User: The target is a galectin from Myrmicinae.

Target sequence: MTVDIGSKFRVGARLFIAGRLKLLPHSFYVNLQKGKAIYPHPVIPLHLNPRFLYGTSAPYVVMNCWNNGVWSHEERHQGHLSWMPGRDFLLTIRCEYEGYTIWLGNKMIGEFKHRLQSSIADTLRISGDVVLYQLSMSYA

Starting nanobody, numbered sequentially along the chain: QVQLVESGGGLVQPRGSLRLSCAASGFKLRYGFTSWYRQAPGKEREMVSTIQGLIDSTNYSDSVKGRFTISRDNAKNTVYLHMNSLKPEDTAVYYCNALYFFESPWGQGTQVTVSS

Folding the sequences together gives this model.
């Protein structure tokens, strides 16, 4: 899924992603990116990549950004994540002053300080082992 | 085209009860946030209650906690506000609001009047 968000995802915005994991998920990602291109990679201020590895390990989340043809330093978040195969979830990305906070339901599961200005992103891309129900956005 | 329609308002005596309904068309309330707001004459619109349909998270303003209950019926694509122990200060037009993509559709409102 690729959605033009224009200038809407600024500091104070909350992006809500309602979906369901597939029964045997490997991974999915959410990109806040400049433009609709897939390859070569556009500038990606936030790459959010939950990984499930077909259930061979506990779920974890990887976050990074893409600029100047390279990935930056990867951040990993491995706690007790409540993602379950085949189950519904609400994933929230909050654009805060200092960075993004990532929420699963009502629990914060990660954070990623801004490495690129959030205003660079005009496109939302979601791909991988999910069924998407609905997107919505609000402002604090 | 997305649409919300409120119903169930009316005139009621103090300490009475009403059930408001918010029916959606063009999208499903099951997956998102649906909220009740109210606006009394000469006052700002204020949040009353919110439900997130996927995770069943609910919130209430302090003025209605313990008296009002928000609920949903996914089969009817409808969110309810069950209002109990009504007071004259609950008199207002009640509006339903939902979040859907980059829109925040509103219903037309339904009048609730609590006689003194």
């Amino acid at each position: 899924m690729t959605v033009d968000i224009g200038s809407k995802f600024r500091v104070g915005a909350r992006l809500f992603i309602a979906g369901r994991l597939k029964l045997l998920p490997h991974s999915f990602y959410v990109n806040l990116q400049k433009g609709k291109a897939i390859y070569p990679h556009p500038v990606i201020p936030l790459h959010l990549n939950p990984r499930f590895l077909y259930g061979t390990s506990a779920p974890y989340v990887v976050m990074n950004c893409w600029n100047n043809g390279v990935w930056s330093h990867e951040e990993r978040h491995q706690g007790h994540l409540s993602w379950m195969p085949g189950r519904d979830f609400l994933l929230t990305i909050r654009c805060e002053y200092e960075g993004y906070t990532i929420w699963l339901g009502n629990k914060m599961i990660g954070e990623f300080k801004h490495r690129l200005q959030s205003s660079i992103a005009d496109t939302l891309r979601i791909s991988g082992d999910v069924v998407l129900y609905q997107l919505s956005m609000s402002y604090a | 085209q997305v649409q919300l329609v409120e119903s169930g308002g009316g005139l009621v005596q103090p300490r009475g009860s009403l059930r408001l309904s918010c029916a959606a068309s063009g999208f499903k309330l099951r997956y998102g946030f649906t909220s009740w707001y109210r606006q009394a004459p000469g006052k700002e619109r204020e949040m009353v209650s919110t439900i997130q349909g996927l995770i069943d998270s609910t919130n209430y303003s302090d003025s209605v906690k313990g008296r009002f209950t928000i609920s949903r019926d996914n089969a009817k694509n409808t969110v309810y506000l069950h209002m109990n122990s009504l007071k004259p200060e609950d008199t207002a037009v009640y509006y339903c609001n939902a979040l859907y993509f980059f829109e925040s559709p509103w219903g037309q409102g339904t009048q609730v009047t609590v006689s003194s």

Every structure and outcome here comes from computational prediction, with nothing measured in an assay.

Suppose Y31→I is introduced into the binder's CDR1. What happens to binding?

Advisor: It is predicted to weaken. Isoleucine still lies against the target's Y133 and Q134, but the binder's Y100 loses Q134, while its L99 gains target S138. Tyrosine's broad ring may seat the loops better than a short, branched side chain.

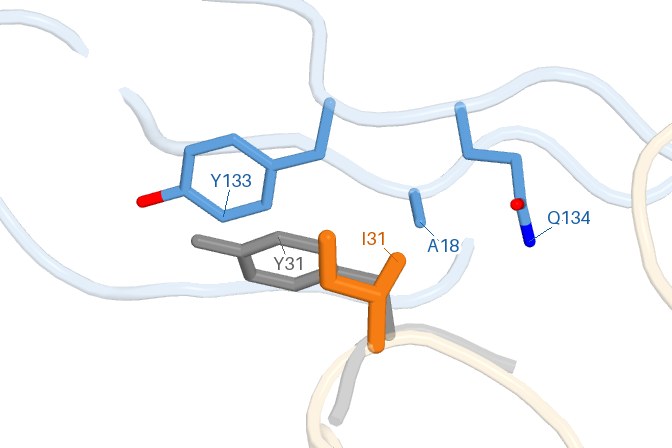
Y31→I beside target A18, Y133 and Q134, with the old side chain gray, the new one orange and target residues blue. Here and below, any dashes link polar atoms that lie close in one sampled model; a bond that most other predictions lack is treated as absent in the text.

User: Is Y31→R a gain-of-affinity edit?

Advisor: No, predicted affinity falls sharply. The variant has no reliable pose, so its contacts cannot be read. A flexible, charged side chain is probably a poor substitute for the ring against target Y133 and Q134.

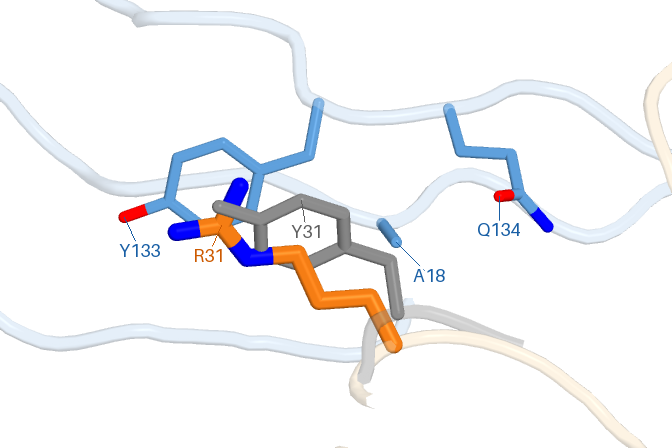
Y31→R with target A18, Y133 and Q134.

User: Does F101→R, in CDR3, bring stronger binding than the parent sequence?

Advisor: Yes, stronger binding is predicted, and the edit is carried forward. Arginine gives up phenylalanine's packing on target L135 but keeps the backbone hydrogen bonds with L135 and M137. This pairing, like that between strands, seems to matter more than the ring, though no new contact explains the gain.

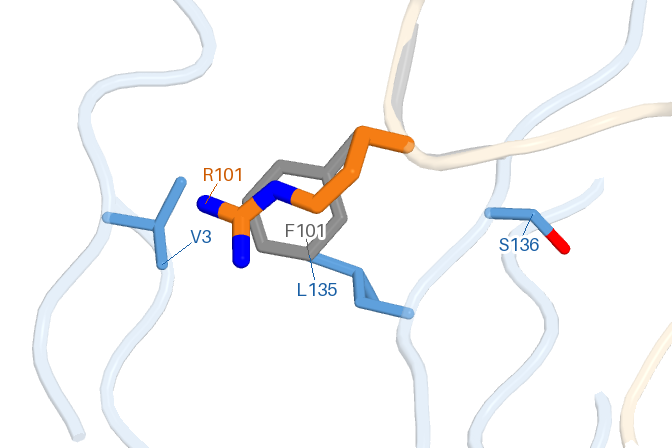
F101→R with target V3, L135 and S136.

User: Does L54→F, in CDR2, raise, lower or preserve binding?

Advisor: It lowers predicted binding greatly. Leucine nestles against target A18, D88, F89 and L90; phenylalanine keeps the others but trades L90 for Y133. The rigid ring may fit this largely nonpolar patch poorly.

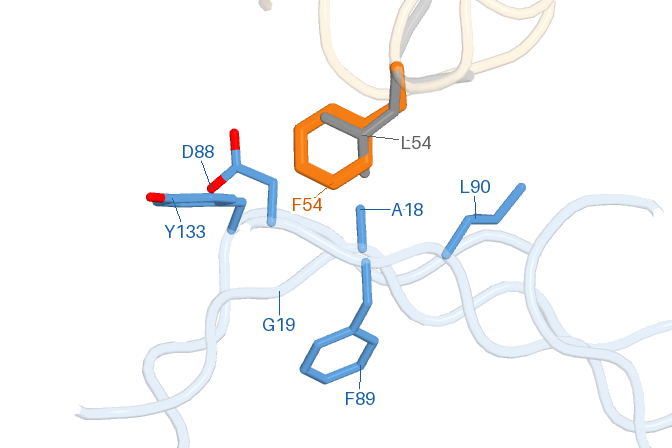
L54→F with target A18, G19, D88, F89, L90 and Y133.

User: Is L99→F, in CDR3, beneficial, detrimental or neutral?

Advisor: Strongly detrimental, by prediction. Leucine rests on target F16, whereas phenylalanine lies against S138, and the binder's L54 loses target F89. Swapping a hydrophobic partner for a small polar one is probably a poor exchange.

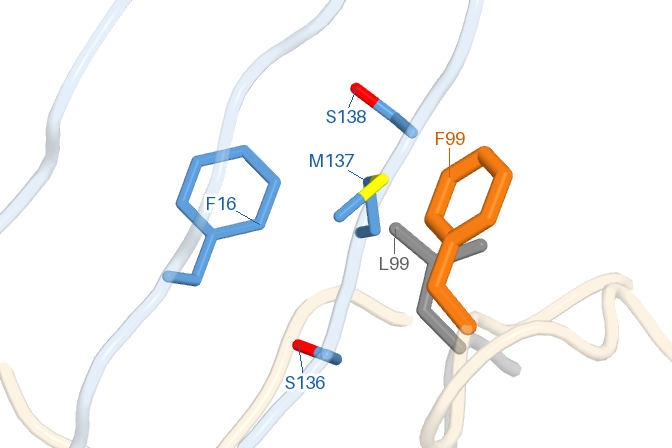
L99→F with target F16, S136, M137 and S138.

User: What happens if the binder takes Y100→H in CDR3?

Advisor: Binding is expected to weaken. Tyrosine leans on target Q134, while histidine only grazes Q134 and S136. Its smaller, more polar ring probably covers too little of that surface.

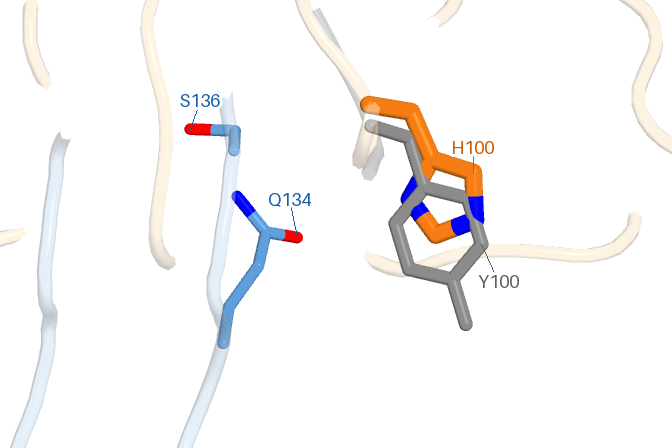
Y100→H with target Q134 and S136.

User: Does S104→N, in CDR3, gain affinity?

Advisor: Yes, predicted affinity improves, and the edit joins the parent sequence. Serine has no lasting target contact, but the longer asparagine hydrogen-bonds to the backbone of target M137. The binder's F102 also gains a backbone hydrogen bond to target Y139, suggesting a better anchored loop.

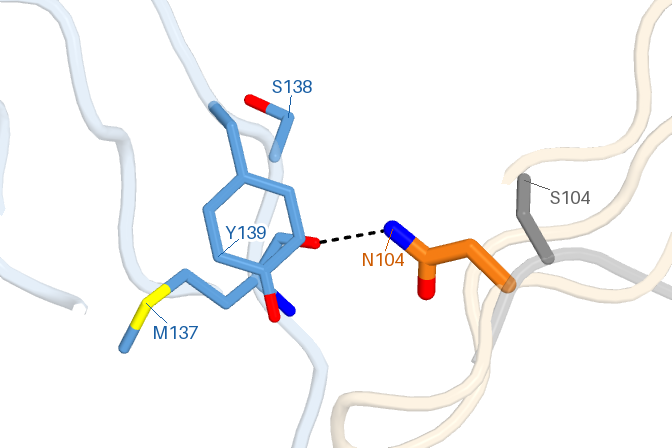
S104→N with target M137, S138 and Y139.

User: Does R101→I bind more strongly than the parent sequence?

Advisor: No, modelled binding weakens greatly. Isoleucine packs against target L135 and keeps that backbone bond, but loses the one with M137. The binder's F102 also loses its hold on target M137 and Y139, and N104 its bond to M137. Branching close to the backbone, which phenylalanine and arginine both lack, may distort the pairing.

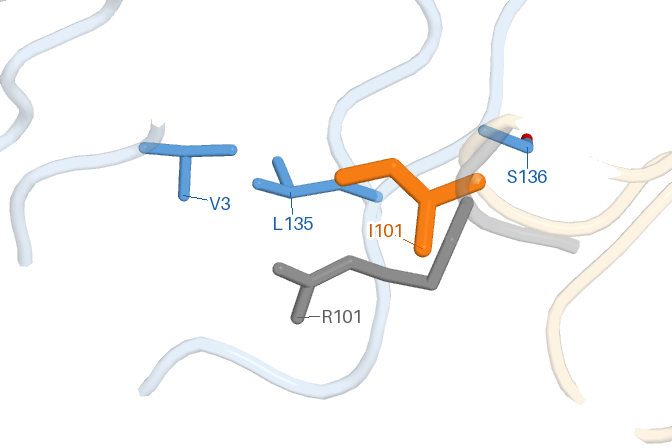
R101→I with target V3, L135 and S136.

User: Does G53→S, in CDR2, raise, lower or preserve binding?

Advisor: It raises predicted binding and is kept. Neither glycine nor serine holds a steady contact with the target, but target L90 now meets the binder's F33 and no longer its L54. Serine may restrain the loop, though the contacts alone do not settle why it helps.

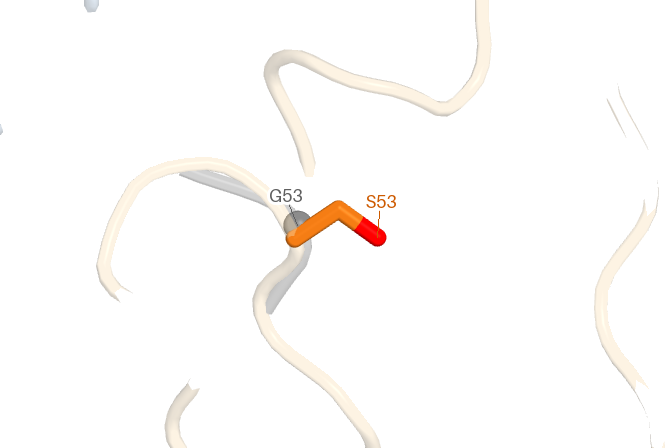
G53→S, with no target residue close enough to be drawn.

User: With S104→N and G53→S in place, is Y100→H beneficial, detrimental or neutral?

Advisor: Detrimental again in the prediction. Histidine merely brushes target Q134, L135 and S136, without tyrosine's packing on Q134. The same result in both backgrounds suggests that the larger ring is useful in itself.

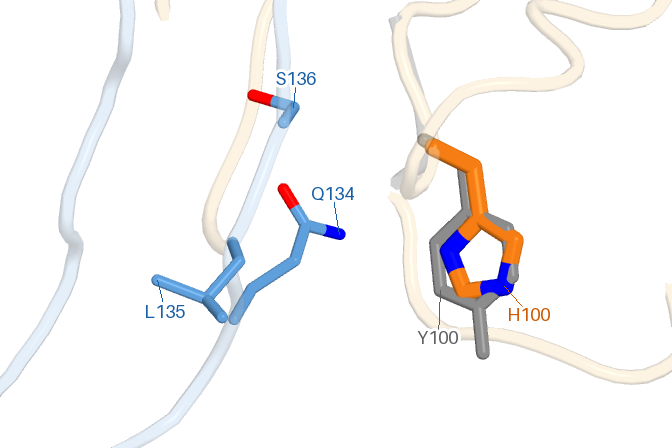
Y100→H with target Q134, L135 and S136.

User: Suppose G32→P goes into CDR1. How does binding respond?

Advisor: It is predicted to weaken greatly. Glycine hardly reaches target Q134, while proline presses on F16, L90 and S136. The binder's Y31 gains packing on target A18 and a backbone bond to Q134, and its Q52 bonds to target N106. However, binder F33 and I55 lose target L90, and R101 loses its backbone bond with L135. Proline's rigid ring seems to make new contacts at the expense of more valuable ones.

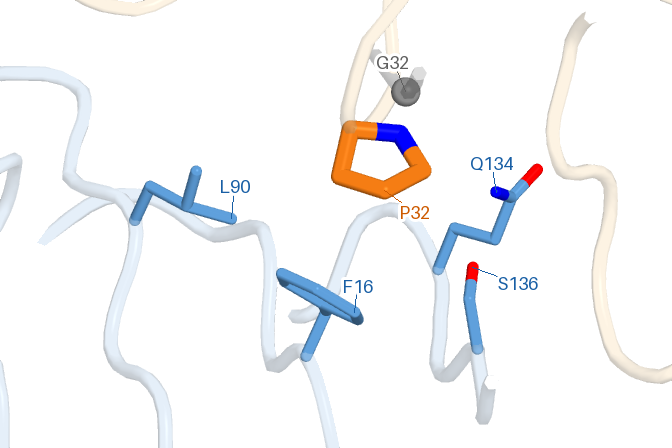
G32→P with target F16, L90, Q134 and S136.

User: Is F102→L, in CDR3, a gain-of-affinity edit?

Advisor: No, predicted affinity is about the same, so the parent sequence keeps F102. Phenylalanine packs against target V3, I5, K8 and M137. Leucine retains I5, M137 and the backbone bond to Y139, which suggests these are the essential part.

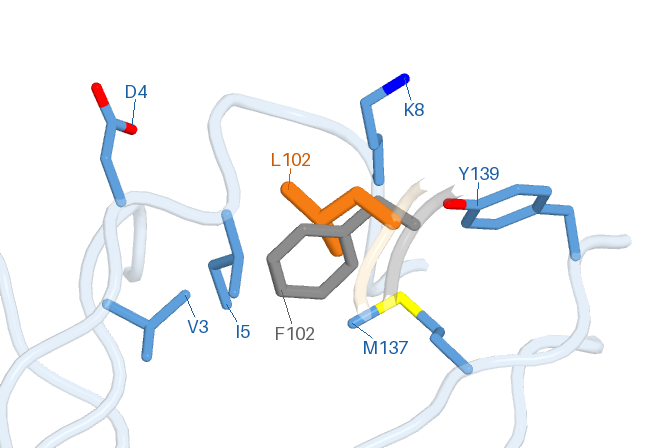
F102→L with target V3, D4, I5, K8, M137 and Y139.

User: Does F102→V give stronger binding than the parent sequence?

Advisor: No, computed binding weakens. The backbone bond to target Y139 survives, but the packing on V3, I5, K8 and M137 disappears. Valine is probably too short to reach the hydrophobic surface that leucine still covers.

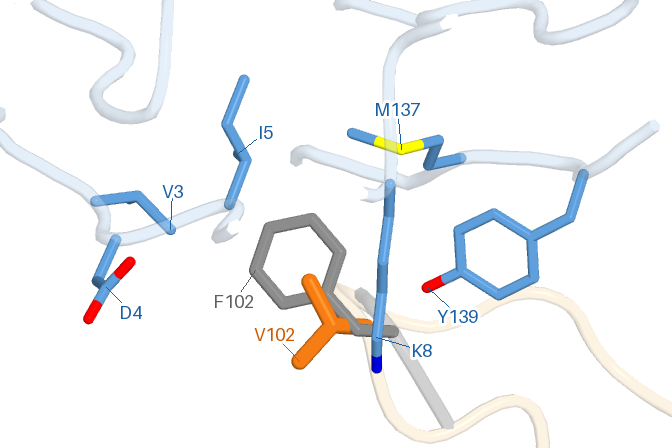
F102→V with target V3, D4, I5, K8, M137 and Y139.

User: Does G32→R raise, lower or preserve binding?

Advisor: It lowers predicted binding sharply. Unlike glycine, arginine packs on target Q134 and hydrogen-bonds to it, but the binder's Y100 loses that same residue. Taken with proline, this suggests that position 32 needs glycine's small size or backbone freedom.

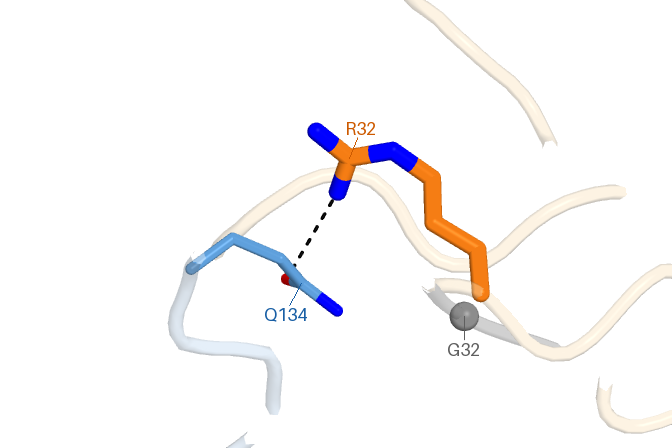
G32→R with target Q134.

User: Which label fits F102→Y: beneficial, detrimental or neutral?

Advisor: Detrimental, as modelled. Tyrosine keeps target K8 and M137 but loses V3, I5 and the bond to Y139. The binder's L99 gains target S136 and M137, yet R101 loses its bond with L135 and N104 its bond to M137. The added hydroxyl probably suits this nonpolar spot poorly and shifts the loop.

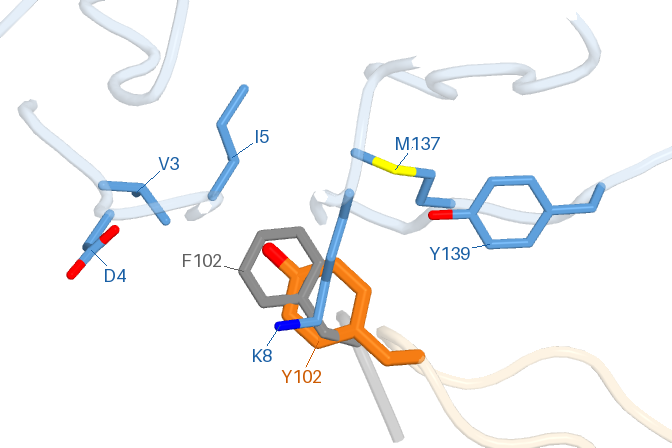
F102→Y with target V3, D4, I5, K8, M137 and Y139.

User: What happens if L54→E is introduced into CDR2?

Advisor: Binding is expected to weaken greatly, and no dependable pose emerges. In the parent sequence, leucine sits against target A18 and D88. Glutamate would put a negative charge beside that aspartate, so repulsion and lost hydrophobic packing are plausible causes.

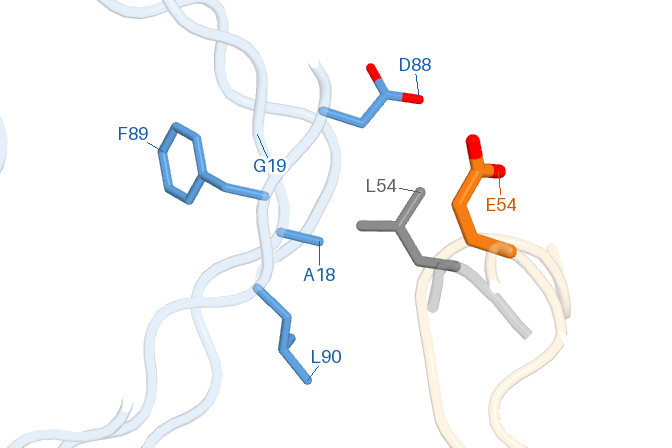
L54→E laid onto the earlier design's pose, with target A18, G19, D88, F89 and L90.

User: Which design is best overall?

Advisor: The one carrying G53→S/F101→R/S104→N. It is predicted to bind far better than the start, with a confidently modelled interface.

Final sequence: QVQLVESGGGLVQPRGSLRLSCAASGFKLRYGFTSWYRQAPGKEREMVSTIQSLIDSTNYSDSVKGRFTISRDNAKNTVYLHMNSLKPEDTAVYYCNALYRFENPWGQGTQVTVSS

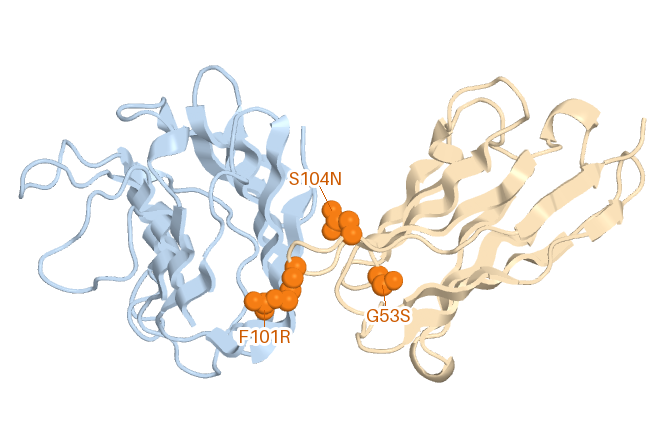
The whole final complex, with the target pale blue, the binder pale orange and side chains that differ from the start as orange spheres.

User: What does this target want from a binder?

Advisor: The predictions favor a CDR3 that pairs with the backbone of target L135 and M137. Arginine does best of the residues tried at binder position 101, and asparagine at 104 adds a bond to M137. Position 102 bonds to target Y139 through its backbone and needs a hydrophobic side chain, phenylalanine or leucine, that reaches I5 and M137.

Around this, they favor tyrosines at binder 31 and 100 against target Q134, leucine at 99 on F16, and leucine at 54 by A18 and D88. Glycine is preferred at 32 and serine at 53. Binder F33, Q52 and I55 cover target L90, and S57 bonds to N106, though no variant tests those positions.

The predictions argue against charge at binder 31 or 54, phenylalanine at 54 or 99, proline or arginine at 32, isoleucine at 31 or 101, histidine at 100, and valine or tyrosine at 102. Extra contacts appear to be a poor bargain when they disturb CDR3's backbone pairing or displace existing packing.